# Substitutions in a nanobody designed against a Bradyrhizobium HEAT repeat protein

The target was a HEAT repeat domain-containing protein from Bradyrhizobium.

Target sequence (possibly a single domain): MGKLNDADERVRCSALHTLACDRCKEGACKPEEGEVLPKAIRLLARDPDAHVRAMAIEVVGQFVHTNALAAAAVSAAQQDDENSTVRKKAGWYVPGGPIYRRTKPRLGTIGAEQSR

Starting nanobody (VHH, numbered sequentially along the chain): QVQLVESGGGSVQAGGSLRLSCAASGSSISNYLMGWYRQAPGKQRELVAAIYSDGLPLYADFVKGRFTISRDNAKNTVYLQMNSLKPEDTAVYYCKAEKEGYSPYSEDYPYWGQGTQVTVSS

A model of the two together, with the target as the first chain:
């Protein structure tokens, strides 16, 4: 978490990548959404480095179906980010986007979600 | 402990404006993520807007630039300016406060106000 505030953008990007890969493990990570998501949203909205903002989308995008702040943050990036690659990537996670559609929760997946 | 009291609701015709206020007491909101949520009869409560402690705002897509959230930490108050109101904006509007460094334990639970009714007639 402290690495998300590092002066070096490569450290911030690597920390986001780790969080995207290590998203809440079943039971052991239950408080992490409450800590991780607000900071990832700030990085997506305000980090001066476009690679950091693009990597923040990977973290925030995991929550677009279940967290209204995550959905709002990705939509804002899609509309307003100065970098075209960030806008395009954010577009994958808004309603109608390919990752949004691919990751939409399904009825009958209760067992897989409960095992988390 | 934080106590939240909403005000500024009322009835307005479509196209009109209202400004909601959320006055906090008990503790400063300077380190809180503040939000406005709404709930229409028979529907789930949904995010309208949120604002981080440093002033970063977030809006739900349906807002489409019609609403503006702001905060005044010196007055311990959060506002929602609602313009171009539509009948579908009719709901009870709730203020929410939560710490940005979330903890799942009781003292860090989010706080909610009692709600203020907004009614938009066509």
């Amino acid at each position: 978490m402290g690495k998300l505030n590092d002066a070096d953008e490569r450290v911030r990007c690597s920390a986001l990548h780790t969080l995207a890969c290590d998203r809440c493990k079943e039971g052991a990570c239950k408080p992490e959404e409450g800590e991780v998501l607000p900071k990832a949203i700030r990085l997506l909205a305000r980090d001066p480095d476009a690679h950091v903002r693009a990597m923040a989308i990977e973290v925030v995008g995991q929550f677009v179906h279940t967290n209204a702040l995550a959905a709002a943050a990705v939509s804002a990036a899609q509309q307003d980010d100065e970098n075209s690659t960030v806008r395009k990537k954010a577009g994958w996670y808004v309603p109608g986007g390919p990752i949004y559609r691919r990751t939409k929760p399904r009825l009958g997946t209760i067992g897989a979600e409960q095992s988390r | 402990q934080v106590q939240l009291v909403e005000s500024g609701g009322g009835s307005v015709q479509a196209g009109g404006s209202l400004r909601l206020s959320c006055a906090a007491s008990g503790s400063s909101i300077s380190n809180y993520l503040m939000g406005w949520y709404r709930q229409a009869p028979g529907k789930q409560r949904e995010l309208v807007a949120a604002i981080y402690s440093d002033g970063l705002p977030l809006y739900a897509d349906f807002v489409k630039g019609r609403f503006t959230i702001s905060r005044d930490n010196a007055k311990n108050t959060v506002y929602l300016q609602m313009n171009s109101l539509k009948p579908e904006d009719t709901a009870v509007y709730y203020c929410k406060a939560e710490k940005e460094g979330y903890s799942p334990y009781s003292e860090d639970y989010p706080y909610w106000g009692q709600g203020t009714q907004v009614t938009v007639s066509s």

All structures and effects on binding were computed predictions, and none was measured.

## 1. Tyr52Asn

The Tyr52Asn substitution in CDR2 made the nanobody less likely to bind, by the model. It replaced a large aromatic ring with a short polar amide. Neither version could be placed reliably on the target, so contacts could not explain the difference. The starting design remained the baseline.

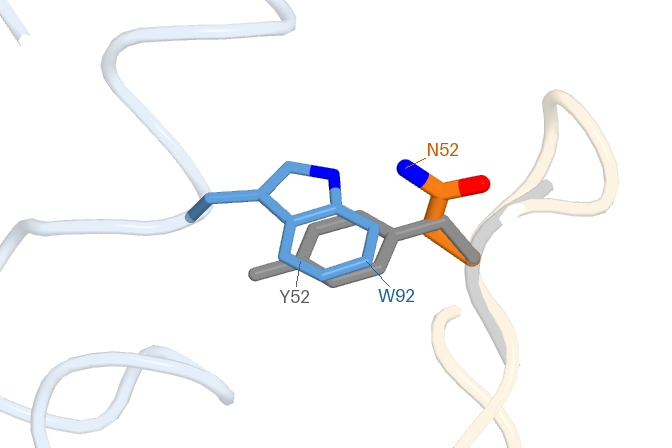
Tyr52Asn near target Trp92, with the old binder laid onto the new pose (old side chain gray, new side chain orange, target residues blue). Only one of the repeated predictions is pictured each time, with dashes for its possible hydrogen bonds; some don't hold up in repeat predictions, and the text doesn't count them.

## 2. Leu33Arg

Leu33Arg, in CDR1, was predicted to be damaging and was not kept. A hydrophobic side chain became long and positively charged, but the binding mode was uncertain both before and after.

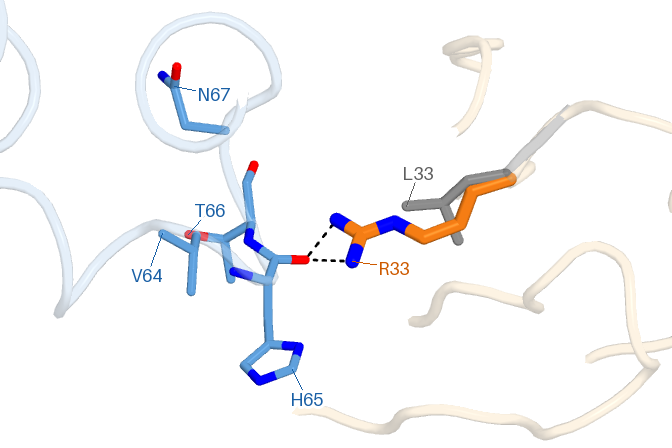
Leu33Arg with target Val64, His65, Thr66 and Asn67, the old binder superposed on the new pose.

## 3. Leu33Met

With Leu33Met, computed binding went down. Methionine preserved the hydrophobic character in a more flexible, unbranched form. There was still no dependable complex to interpret, and the baseline kept its leucine.

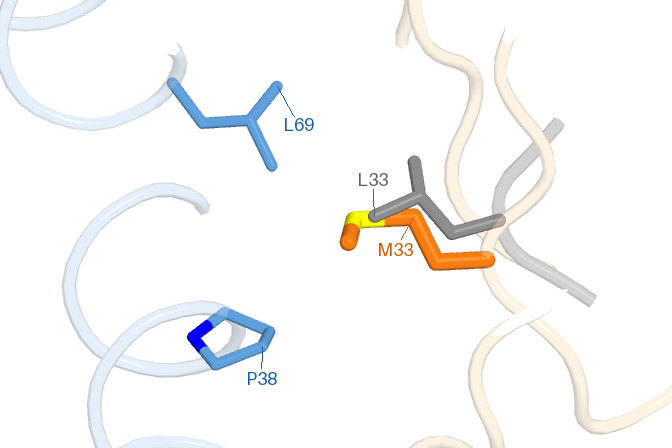
Leu33Met beside target Pro38 and Leu69.

## 4. Tyr59Trp

The CDR2 mutant Tyr59Trp was less likely to bind than the baseline, according to the model, and was set aside. Enlarging the aromatic ring left the nanobody's placement unresolved, so the cause was unclear.

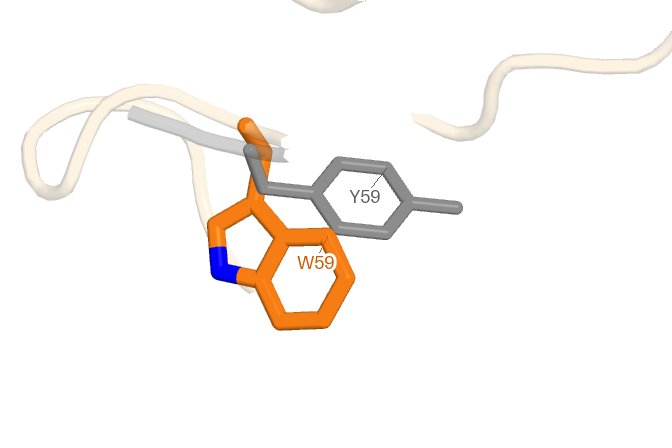
Close-up of the Tyr59Trp substitution.

## 5. Gly55Lys

Gly55Lys, in CDR2, was predicted to be strongly advantageous and became the baseline. For the first time the nanobody adopted a well-defined position, against a largely helical surface of the target.

Lys55 itself only grazed target Arg46, and such a marginal contact between two positive residues did not explain the gain. Replacing glycine may have restricted the loop to a suitable shape, although no other substitution here tested that idea.

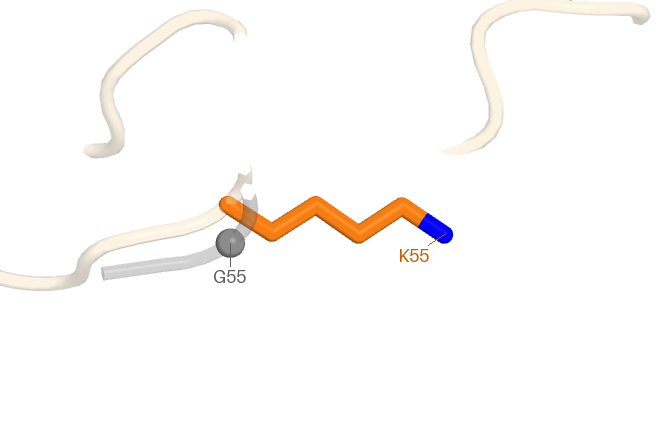
Close-up of the Gly55Lys substitution.

## 6. Leu56Ile

Leu56Ile, in CDR2, sent computed binding sharply down from the new baseline and was discarded. Leu56 had nestled against Ile41, Arg42, Ala45 and Arg46 along a target helix, whereas the mutant lacked a reliable placement. Because the two side chains are isomers, shape probably mattered: isoleucine branches closer to the backbone and may have fitted this surface poorly.

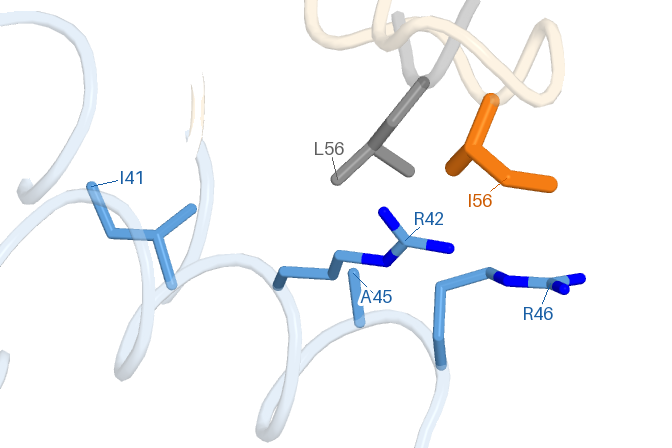
Leu56Ile with target Ile41, Arg42, Ala45 and Arg46.

## 7. Leu56Asp

The Leu56Asp mutant was far less likely to bind, by the model, so Leu56 stayed. Although the leucine had lain against target Arg42 and Arg46, an acid in its place left no well-defined complex. Together with Leu56Ile, this suggested a need for a nonpolar group shaped to cover target Ile41, Ala45 and the arginine stems.

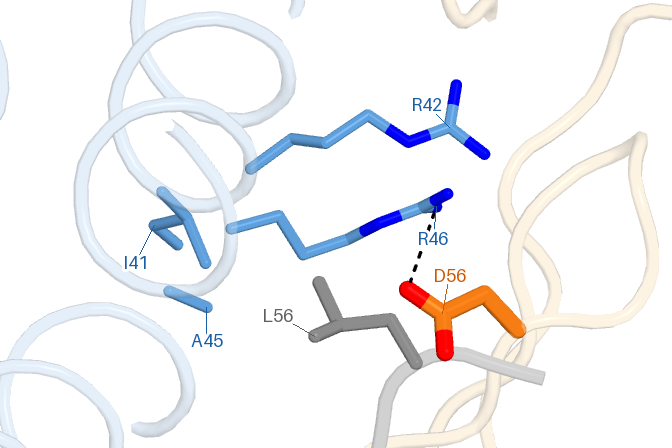
Leu56Asp alongside target Ile41, Arg42, Ala45 and Arg46.

## 8. Ser53Glu

Ser53Glu, in CDR2, was predicted to be severely damaging and was not adopted. The serine had made only glancing contact with target Arg42. Glutamate could in principle have paired with that arginine, yet the binding mode became uncertain. The position may have had too little room, or the added charge may have been unfavorable beside the nanobody's own Asp54.

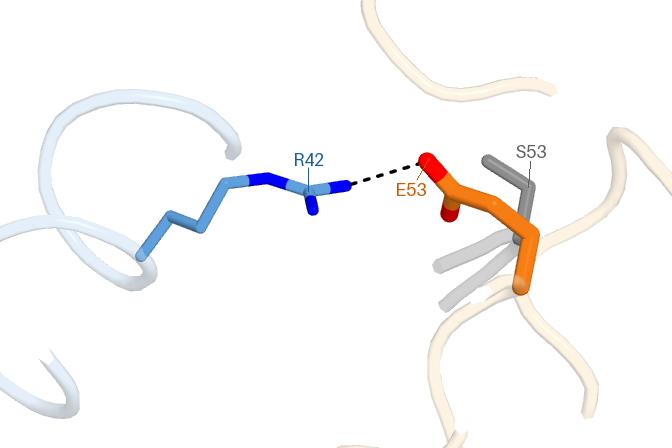
Ser53Glu next to target Arg42.

## 9. Tyr59Val

Tyr59Val was predicted to be tolerated, with about the same outcome as the baseline. Both side chains merely brushed target Ala72, suggesting that the ring contributed little. Elsewhere, nanobody Lys64 gained a hydrogen bond to target Gln79 without an evident net benefit. The baseline retained Tyr59.

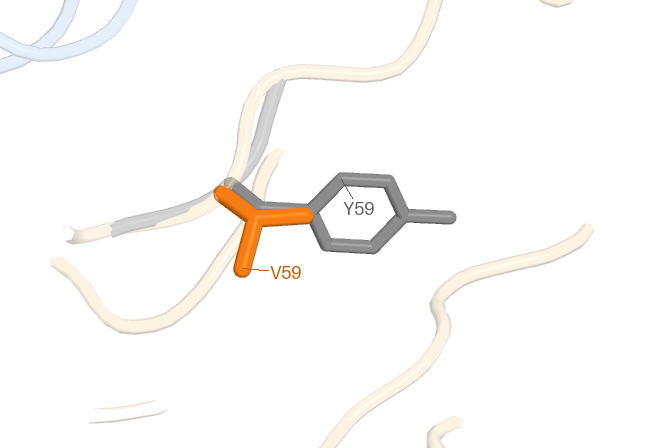
Close-up of the Tyr59Val substitution.

## 10. Tyr52Leu

With Tyr52Leu, computed binding went up, and the substitution joined Gly55Lys in the baseline. Leucine rested against target Pro38 and Arg42, as tyrosine had. The new contacts arose nearby: nanobody Leu33 met target Leu69, and nanobody Ser53 formed a hydrogen bond to target Arg42.

A smaller hydrophobic residue may have allowed its neighbors to settle against the target. Asparagine, tried on the starting design, was also smaller but offered little nonpolar surface.

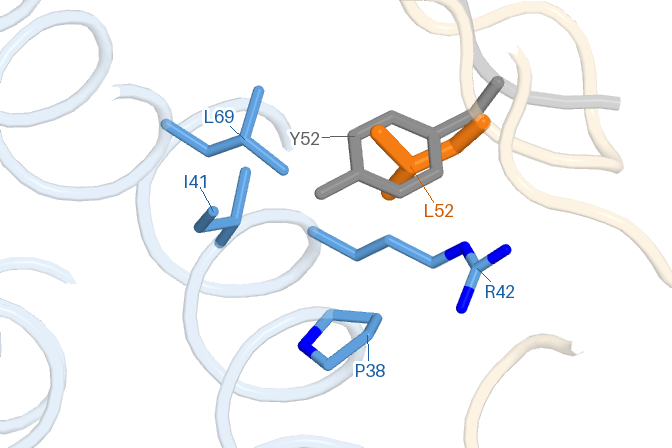
Tyr52Leu among target Pro38, Ile41, Arg42 and Leu69.

## 11. Leu52Ile

Leu52Ile left the nanobody much less likely to bind, by the model, and was rejected. Leu52 had contacted target Pro38 and Arg42, but the mutant could not be positioned with confidence. As at position 56, branching next to the backbone may have disturbed either the fit or the loop conformation.

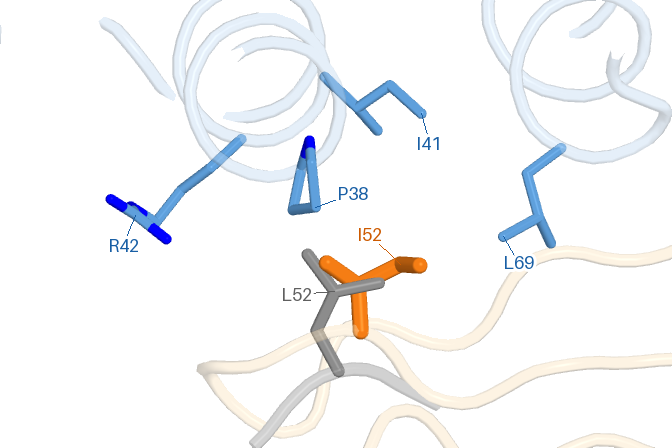
Leu52Ile with target Pro38, Ile41, Arg42 and Leu69.

## 12. Glu100Arg

Glu100Arg, in CDR3, brought a large drop in computed binding, and the baseline was unchanged. Glu100 had lain against target Pro38 and formed a salt bridge with target Arg42. The mutant had no dependable binding mode, plausibly because reversing the charge turned that attraction into repulsion.

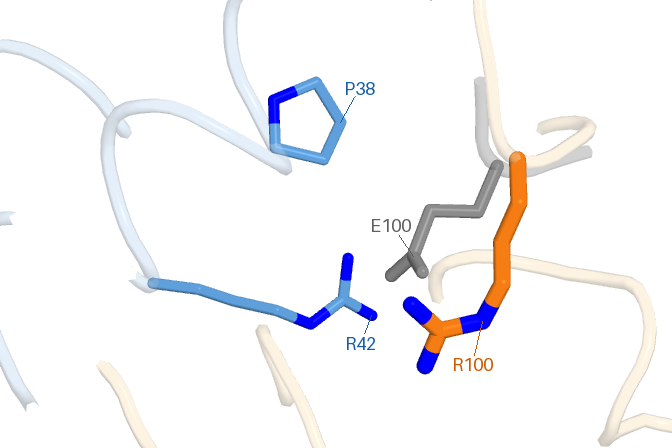
Glu100Arg with target Pro38 and Arg42, the mutant laid onto the earlier design's pose.

## 13. Leu33Ile

The CDR1 substitution Leu33Ile was predicted to be advantageous and was carried forward with Tyr52Leu and Gly55Lys. Both isomers made hydrophobic contact with target Leu69, so the contacts alone did not account for the gain. The more constrained isoleucine may have fitted better. That would agree with the losses for flexible methionine and arginine, although those were tried on the starting design.

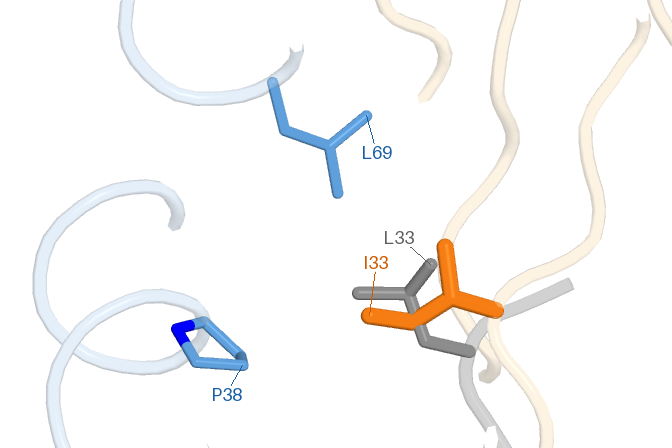
Leu33Ile beside target Pro38 and Leu69.

## 14. Pro57Thr

Pro57Thr, in CDR2, left computed binding essentially unchanged. Neither residue made a persistent contact with the target, and the loop apparently did not depend on the rigid proline ring. Pro57 remained in the baseline.

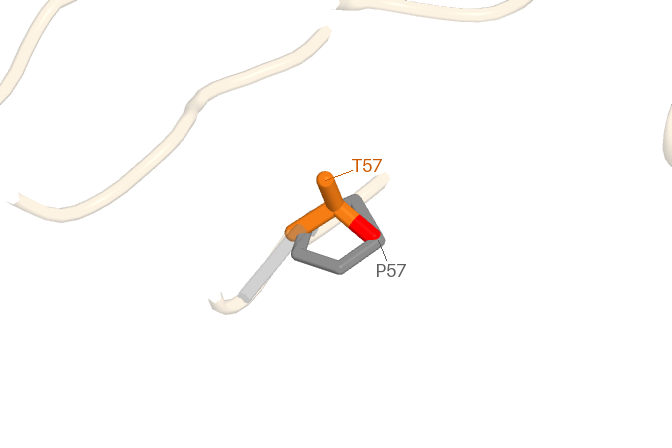
Close-up of the Pro57Thr substitution.

## 15. Leu52Glu

Leu52Glu was predicted to be highly damaging and was not retained. In the baseline, Leu52 leaned on target Arg42, whereas with glutamate the complex was no longer well defined. Despite the nearby positive charge, this position appeared to favor nonpolar contact, and leucine's shape suited it best among the residues tried.

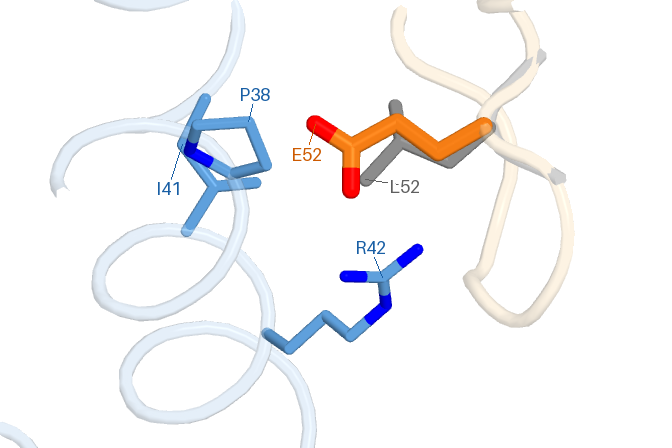
Leu52Glu with target Pro38, Ile41 and Arg42, the mutant superposed on the earlier design's pose.

## 16. Asp54Ser

With Asp54Ser in CDR2, computed binding went down, so the aspartate was kept. Asp54 had sat against target Arg42 and formed salt bridges with both Arg42 and Arg46, while the neutral serine only skimmed Arg42.

Three other nanobody interactions with Arg42 also disappeared: the Leu52 contact, the Ser53 hydrogen bond and the Glu100 salt bridge. Asp54 therefore seemed to hold that arginine in place for its other partners.

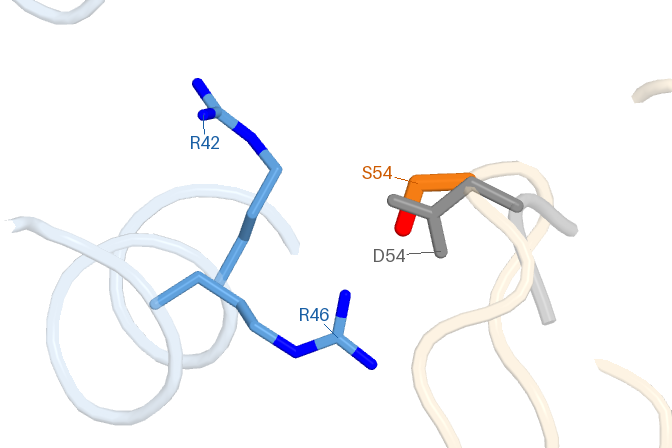
Asp54Ser with target Arg42 and Arg46.

## Final design and target preferences

The best design combined Leu33Ile, Tyr52Leu and Gly55Lys. By the model, it was far more likely to bind than the starting nanobody, and its interface was predicted with confidence.

Final sequence: QVQLVESGGGSVQAGGSLRLSCAASGSSISNYIMGWYRQAPGKQRELVAAILSDKLPLYADFVKGRFTISRDNAKNTVYLQMNSLKPEDTAVYYCKAEKEGYSPYSEDYPYWGQGTQVTVSS

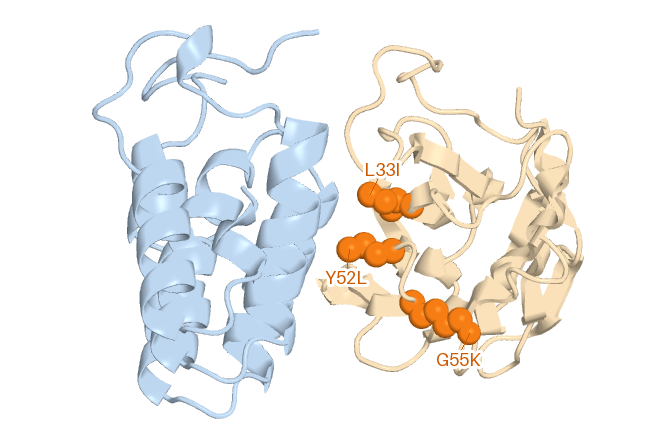
The whole final complex, with the target pale blue, the nanobody pale orange and the side chains that differ from the start as orange spheres.

The predicted interface centered on target Arg42. The predictions favored acidic nanobody residues at position 54, bridging Arg42 and Arg46, and at position 100, pairing with Arg42. They also favored a small hydrogen-bonding serine at 53, leucines at 52 and 56 against the same helix, and isoleucine at 33 against target Leu69. Lysine was strongly preferred to glycine at 55, possibly through an effect on the loop.

Several further contacts were modelled but never varied. Nanobody Leu47, in the framework, covered target Ala68 and Leu69, and nanobody Leu58 met target Ile41, Leu69 and Ala73. Framework Asp61 formed hydrogen bonds with target Ser75 and Gln79. In CDR3, Gly101 made a backbone-to-backbone hydrogen bond with target Gly34, and Tyr102 lay against target Glu32 and Glu35.

Nanobody positions 57 and 59 offered some latitude, accepting threonine and valine respectively. The predictions argued against removing the charge at 54, reversing it at 100, exchanging leucine for isoleucine at 52 or 56, or adding acids at 52, 53 or 56 merely because a target arginine was near. Overall, they favored two well-placed acids surrounded by hydrophobic side chains of closely matched shape.